The binder covered a largely hydrophobic, helical surface of its target, a bacterial transcriptional regulator of the ArsR family. This surface joined the N-terminal helices to a stretch near the C-terminus.

Target sequence: MERIAETLKALSDPTRLRIVSLLRHGELCVCDLTEALQTPQSKVSRHLAFLKNAGWVRARRSGKWVYYQILDSEPSLQASIAQALTMHIAKHPVCLEDDRRYFDYLATKSSRSCD

Starting binder, a 67-residue minibinder: STEAARRFADTMALAETRQQMREIRQLVRELEVKGDEFSRVLIAALNELLVKLAAKRRELERELGLQ

Computed backbone of the complex, before any changes:
């Protein structure tokens, strides 16, 4: 098992915490995250790579789009951390604003996917 | 034997739990120095995790006859 400190350091960045919070809503593509975070796609992609390498998310390719979800491979320390983070981070004003932007984006989107 | 395999697994789990707690406590100290609002949110989540790990540690200690 990878050392927990290395895994947790991936969460010590505000943007990466915001990404994890958004992913509690389900599988999202990079364009969903870019809109919700108001952050350039290249920066979002870099953070997602960091989270993936640390074991927090997995990527799924569908056509030309990449979708991300929280890695839920087994009852684990990471699952416990994700649960605790959801209880605390989701109520943060920045994350509430991210949620608002995400759901507004979904409501105006002509397709529910990034196709 | 089954008992020896059980005690070995418990010994390894205890060592892992103790190491995890040390690493998380160190991260909490680092985040406390930063002091920003997102650091405080992560600290809260890590403290909840430490409570769970402490309970796991105590259970393993009891099973191994160390308490």
């Amino acid at each position: 098992m990878e050392r927990i400190a290395e895994t947790l350091k991936a969460l010590s960045d505000p943007t990466r915490l915001r990404i994890v919070s958004l992913l509690r809503h389900g599988e999202l593509c990079v364009c969903d995250l870019t809109e919700a975070l108001q952050t350039p796609q290249s920066k979002v992609s870099r953070h997602l790579a960091f989270l993936k390498n640390a074991g927090w998310v997995r990527a799924r390719r569908s056509g030309k789009w990449v979708y991300y979800q929280i890695l839920d491979s087994e009852p684990s320390l990471q699952a416990s951390i994700a649960q605790a983070l959801t209880m605390h981070i989701a109520k943060h004003p920045v994350c509430l604003e991210d949620d608002r932007r995400y759901f507004d984006y979904l409501a105006t989107k002509s397709s529910r996917s990034c196709d | 034997s089954t008992e020896a395999a059980r005690r070995f697994a418990d010994t390894m789990a205890l060592a892992e739990t103790r190491q995890q707690m040390r690493e998380i406590r160190q991260l909490v100290r680092e985040l406390e120095v930063k002091g920003d609002e997102f650091s405080r949110v992560l600290i809260a989540a890590l403290n909840e995790l430490l409570v769970k790990l402490a309970a796991k540690r105590r259970e393993l200690e009891r099973e191994l006859g160390l308490q």

The binder's first helix lay against target I4, A5, L8 and L77, while its second ran from target P14, L17 and H92 past H88 to I81 and L77. All structures and shifts in binding were computed, and none was confirmed by measurement.

## Round 1: E37Y/A45S

In the second helix, binder E37 rested against target H92, and A45 against target A84 and L85. Edited by E37Y/A45S, the binder was predicted to bind less strongly, and the start remained the current lead. No reliable bound structure emerged. A hydroxyl at 45 may suit its nonpolar neighbours poorly, but neither change was tested alone.

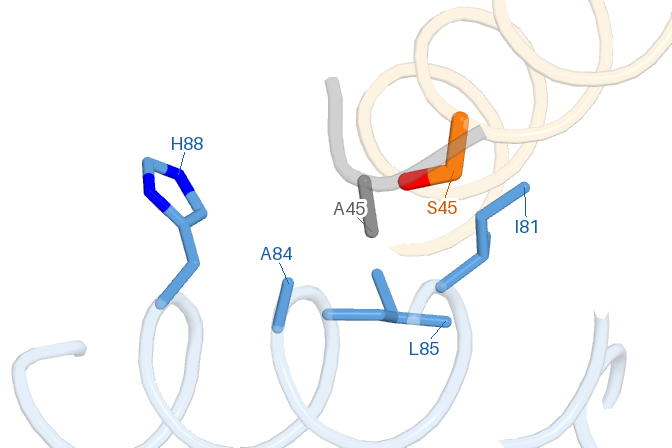
A45S near target A84, L85 and H88, with the old side chain gray, the new one orange and target residues blue. Only one of the repeated predictions is pictured each time, with dashes for its possible hydrogen bonds; the discussion ignores those that don't recur across predictions.

## Round 2: E23F

Binder E23, in the first helix, touched target I4 and hydrogen-bonded to the backbone of I4 and A5. E23F probably impaired binding, according to the prediction, and was dropped. The variant could not be placed with confidence, but phenylalanine cannot accept those hydrogen bonds, a likely cause of the loss.

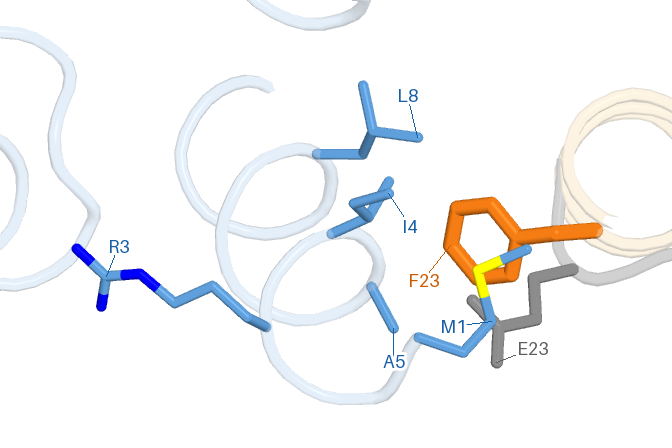
E23F beside target R3, I4 and A5.

## Round 3: E37S

E37S shortened the binder side chain lying against target H92. Once this variant was adopted, the modelled binder held the target far more tightly, and it became the current lead. S37 kept the contact and added a hydrogen bond to H92, while binder F38 reached target C95. A small polar residue may have let this end of the helix settle closer.

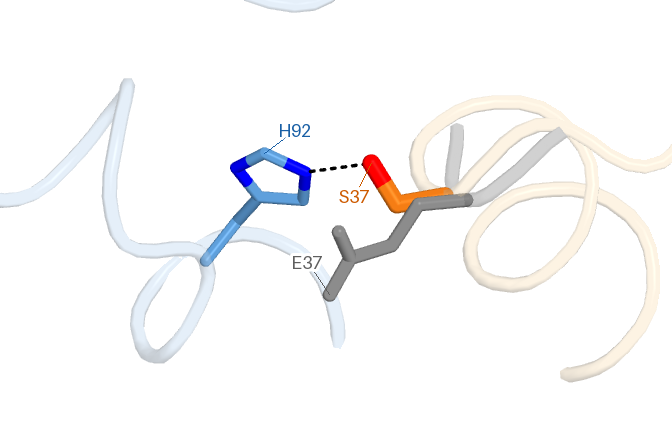
E37S next to target H92.

## Round 4: L27F/L46Y

Binder L27 and L46, one on each helix, both touched target L8. In the model, L27F/L46Y appeared to leave the binder no better or worse at binding, and it was not kept. Both rings retained L8, with F27 adding target A5 and K9 and Y46 adding I81. Binder L42 exchanged target S12 for L17, and binder K34 lost a hydrogen bond to the S12 backbone, so gains and losses may have cancelled.

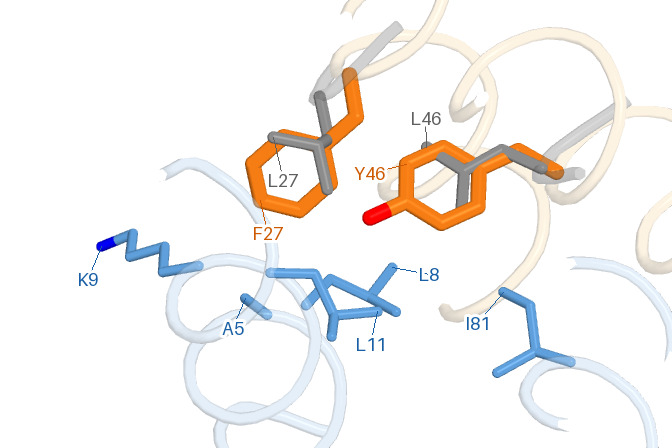
L27F/L46Y among target A5, L8, K9 and I81.

## Round 5: E23W/A44I

In the current lead, binder E23 touched target R3, I4 and A5, forming a salt bridge with R3 and a hydrogen bond to the A5 backbone. Binder A44 met target H88. With E23W/A44I, the binder was expected to bind far less strongly, and the pair was discarded. Its placement was uncertain. Losing the glutamate's polar bonds again offered an explanation, although extra bulk at 44 could have contributed.

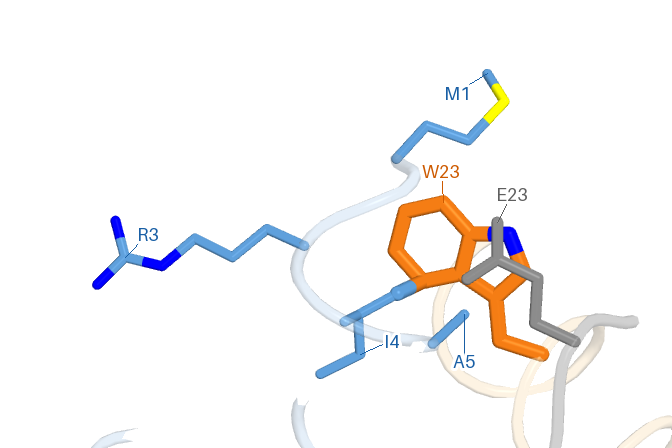
E23W beside target M1, R3, I4 and A5.

## Round 6: V41F/L53F

Along the second helix, binder V41 sat against target H88 and I89, and L53 against target L77. The prediction was that V41F/L53F probably impaired binding severely, so it was rejected. F41 contacted target K91 and H92 instead, while F53 stayed on L77. Binder A45 gained target H88, but L42 lost target L11 and S12, and E48 lost target A84. The larger rings may have displaced the helix.

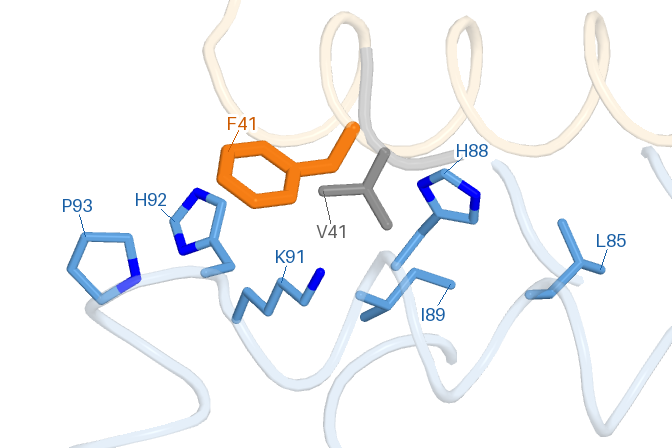
V41F with target H88, I89, K91 and H92.

## Round 7: E23T/I24P

E23T/I24P replaced the binder glutamate bonded to target R3 and A5, along with its neighbour, which touched target L8. With both changes in place, the computed binding was much looser, and the current lead stood. No dependable pose was obtained. Threonine lacks glutamate's reach and charge, and proline tends to disrupt helices, so either could have been responsible.

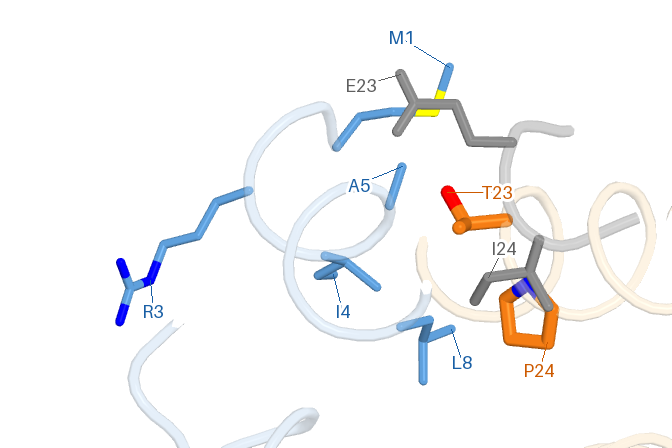
E23T/I24P near target R3, I4, A5 and L8.

## Round 8: D36K/F38D

Binder D36, in a loop, only grazed target P14, whereas F38 nestled among target P14, L17, R18, H92, V94 and C95. In the model, D36K/F38D appeared to leave the binder much worse at binding, and it was set aside. The bound arrangement was unresolved. Putting a charge into a mostly nonpolar pocket seemed the likelier cause, though D36K was not tested separately.

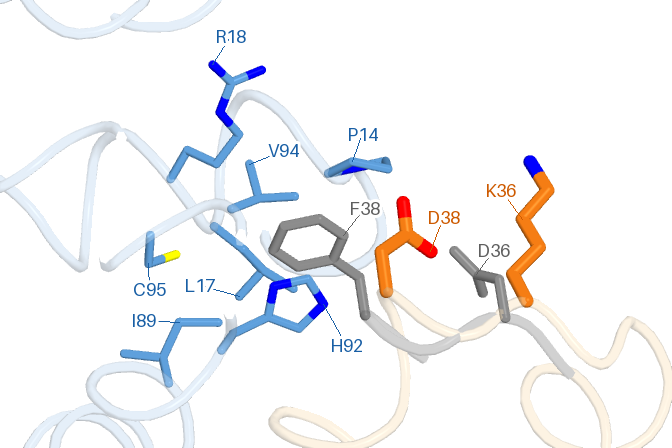
D36K/F38D laid onto the earlier design's pose, with target P14, L17, R18, H92 and V94.

## Round 9: E48D/L49V

In the second helix, binder E48 touched target A84 and hydrogen-bonded to H88, while L49 lay against target L77 and I81. When E48D/L49V shortened both, the binder was predicted to bind far more strongly, and the pair joined E37S in the current lead. D48 kept the H88 bond, V49 touched target S80 and I81, and binder I24 gained target L77. Binder Q20 lost target I4, and K34 and L42 lost target S12. A closer fit is possible, but these contacts did not explain so large a gain.

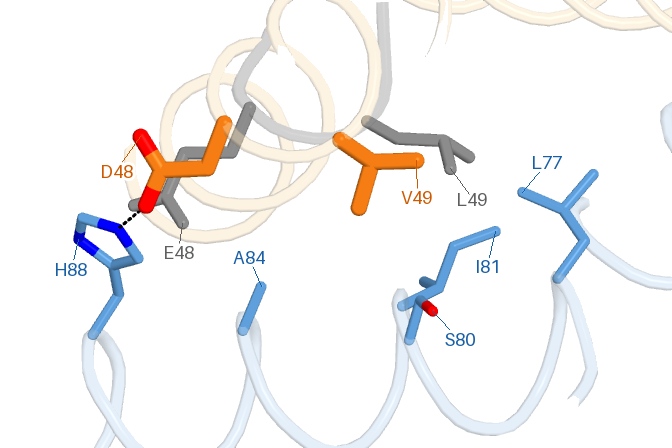
E48D/L49V facing target L77, S80, I81, A84 and H88.

## Round 10: Q20N/L27V

In the first helix, binder Q20 contacted target L77, and L27 contacted target L8. By the computation, Q20N/L27V probably improved binding, and both changes were carried forward. Each residue kept its partner, with N20 adding target I4 and V27 adding target A5. Shorter side chains may have allowed a closer approach, although neither change could be credited alone.

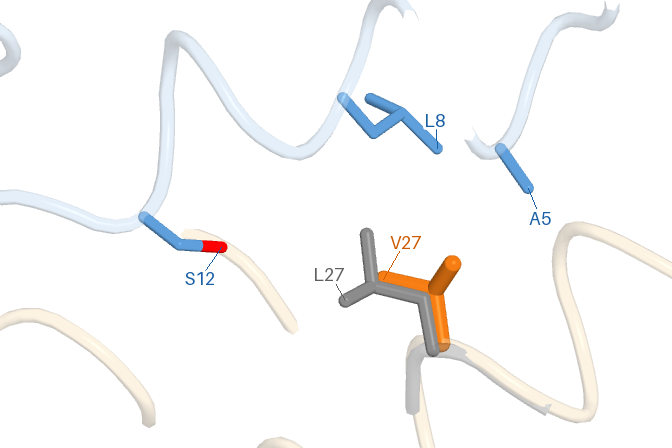
L27V beside target A5, L8 and S12.

## Round 11: L42F

Binder L42, in the second helix, rested on target L11. Once L42F was introduced, the modelled binder held the target about as before, so leucine stayed. F42 reached target L8 as well as L11, suggesting room for a ring but little benefit from one.

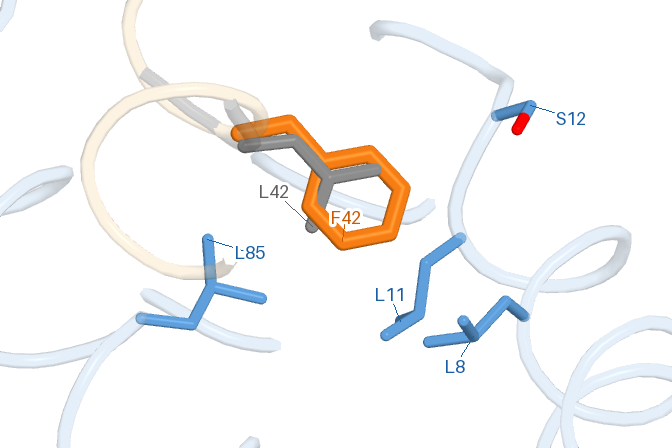
L42F among target L8, L11, S12 and L85.

## Round 12: V27M

Binder V27 lay against target A5 and L8. In the model, V27M appeared to make binding neither better nor worse, and it was not retained. M27 kept L8 and traded A5 for target K9, plausibly an even exchange.

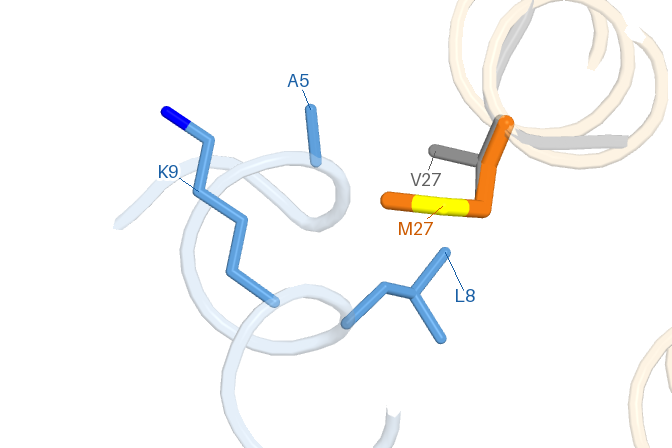
V27M with target A5, L8 and K9.

## Round 13: V27I

V27I added one carbon to the same binder side chain over target A5 and L8. So edited, the binder was expected to bind about as strongly, and valine remained. I27 touched the same two residues, consistent with a site that tolerates varied nonpolar side chains.

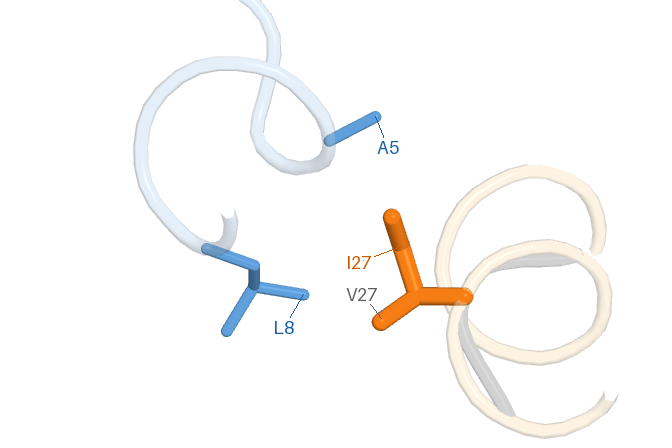
V27I against target A5 and L8.

## Round 14: F38V/A44T

Binder F38 filled the pocket formed by target P14, L17, R18, I89, H92, V94 and C95, and A44 touched target H88. F38V/A44T probably weakened binding greatly, as modelled, and was rejected. V38 reached only target S12, P14 and L17, while T44 stayed on H88. Binder L42 and D48 gained packing, but S37 lost its hydrogen bond to target H92, and E23 and V41 lost packing against target A5 and H88, respectively. An underfilled pocket was the likeliest cause, though A44T may have played a part.

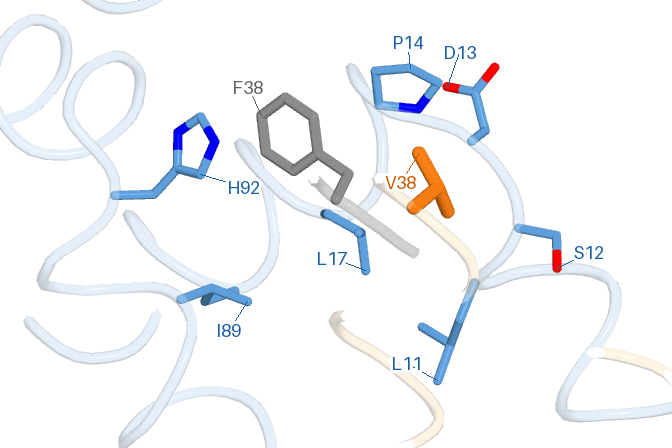
F38V with target S12, P14, L17, I89 and H92.

## Round 15: E16W

Binder E16, in the first helix, made only glancing contact with target M1. In the model, E16W appeared to leave binding essentially unchanged, and it was not carried forward. W16 lay against target L77, perhaps too near the rim of the interface to matter.

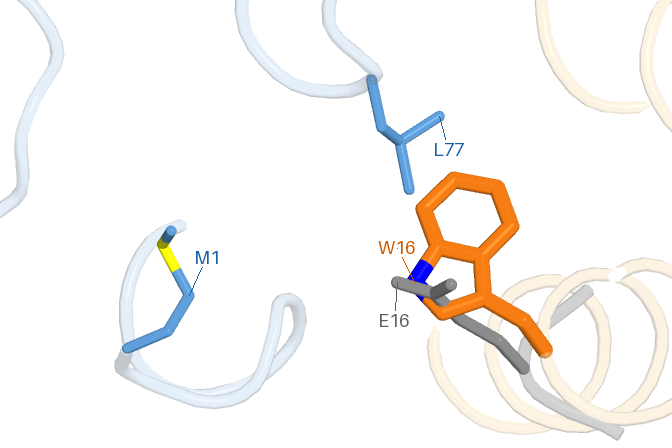
E16W near target M1 and L77.

## Round 16: V49E

Binder V49 touched target I81 in the current lead. With V49E in place, the binder was predicted to bind much as before, and valine was kept. E49 contacted target L77 and I81, both it and binder K52 hydrogen-bonded to target S80, and binder D48 gained packing against target H88. The cost of partly burying a charge may have offset these additions.

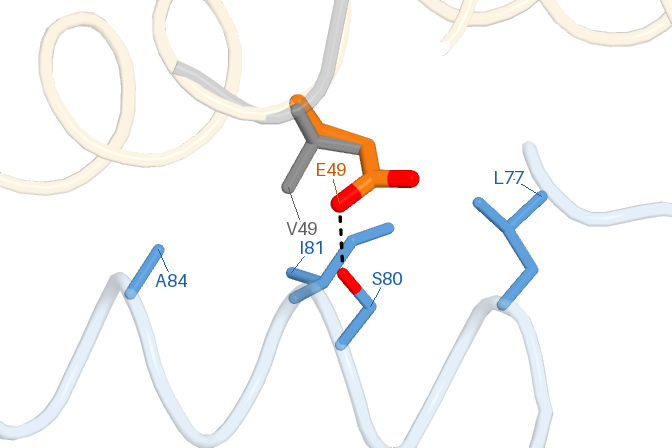
V49E beside target L77, S80, I81 and A84.

## The best design and the target's preferences

The best design carried Q20N/L27V/E37S/E48D/L49V. It had a confidently modelled interface and was predicted to bind far better than the start.

Final sequence: STEAARRFADTMALAETRQNMREIRQVVRELEVKGDSFSRVLIAALNDVLVKLAAKRRELERELGLQ

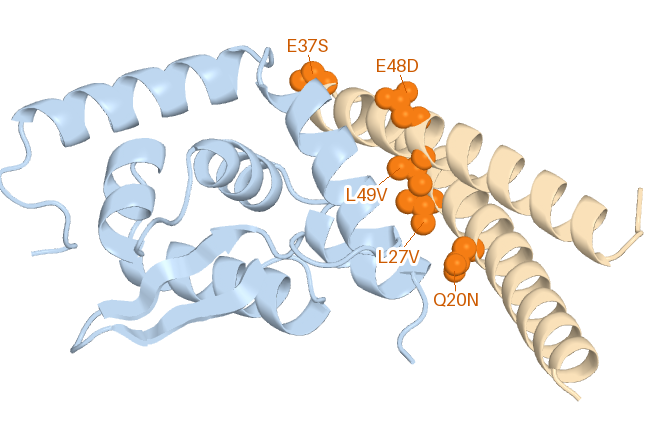
The whole final complex, with the target pale blue, the binder pale orange and side chains that differ from the start as orange spheres.

The predictions favor a binder anchored by an aromatic ring at 38, in the pocket between target P14, L17, I89 and V94, and by a glutamate at 23, paired with target R3 and the backbone of I4 and A5. They also favor a small hydrogen-bonding residue at 37 for target H92, the only gain traced to a single change.

Between the anchors, the preferred surface is compact and mostly nonpolar: binder V41, A44 and A45 against target A84, L85, H88 and I89, and binder L42, L46 and L53 against target L8, L11, I81 and L77. The shorter pairs N20/V27 and D48/V49 are favored, with D48 preserving the hydrogen bond to target H88, although 27 and 49 tolerate alternatives. Extra bulk at 16, 27, 42 or 46 offers no predicted advantage. The predictions argue against replacing E23 and, on evidence from paired changes only, against a small or charged residue at 38, large rings at 37 or 41, and proline within the first helix.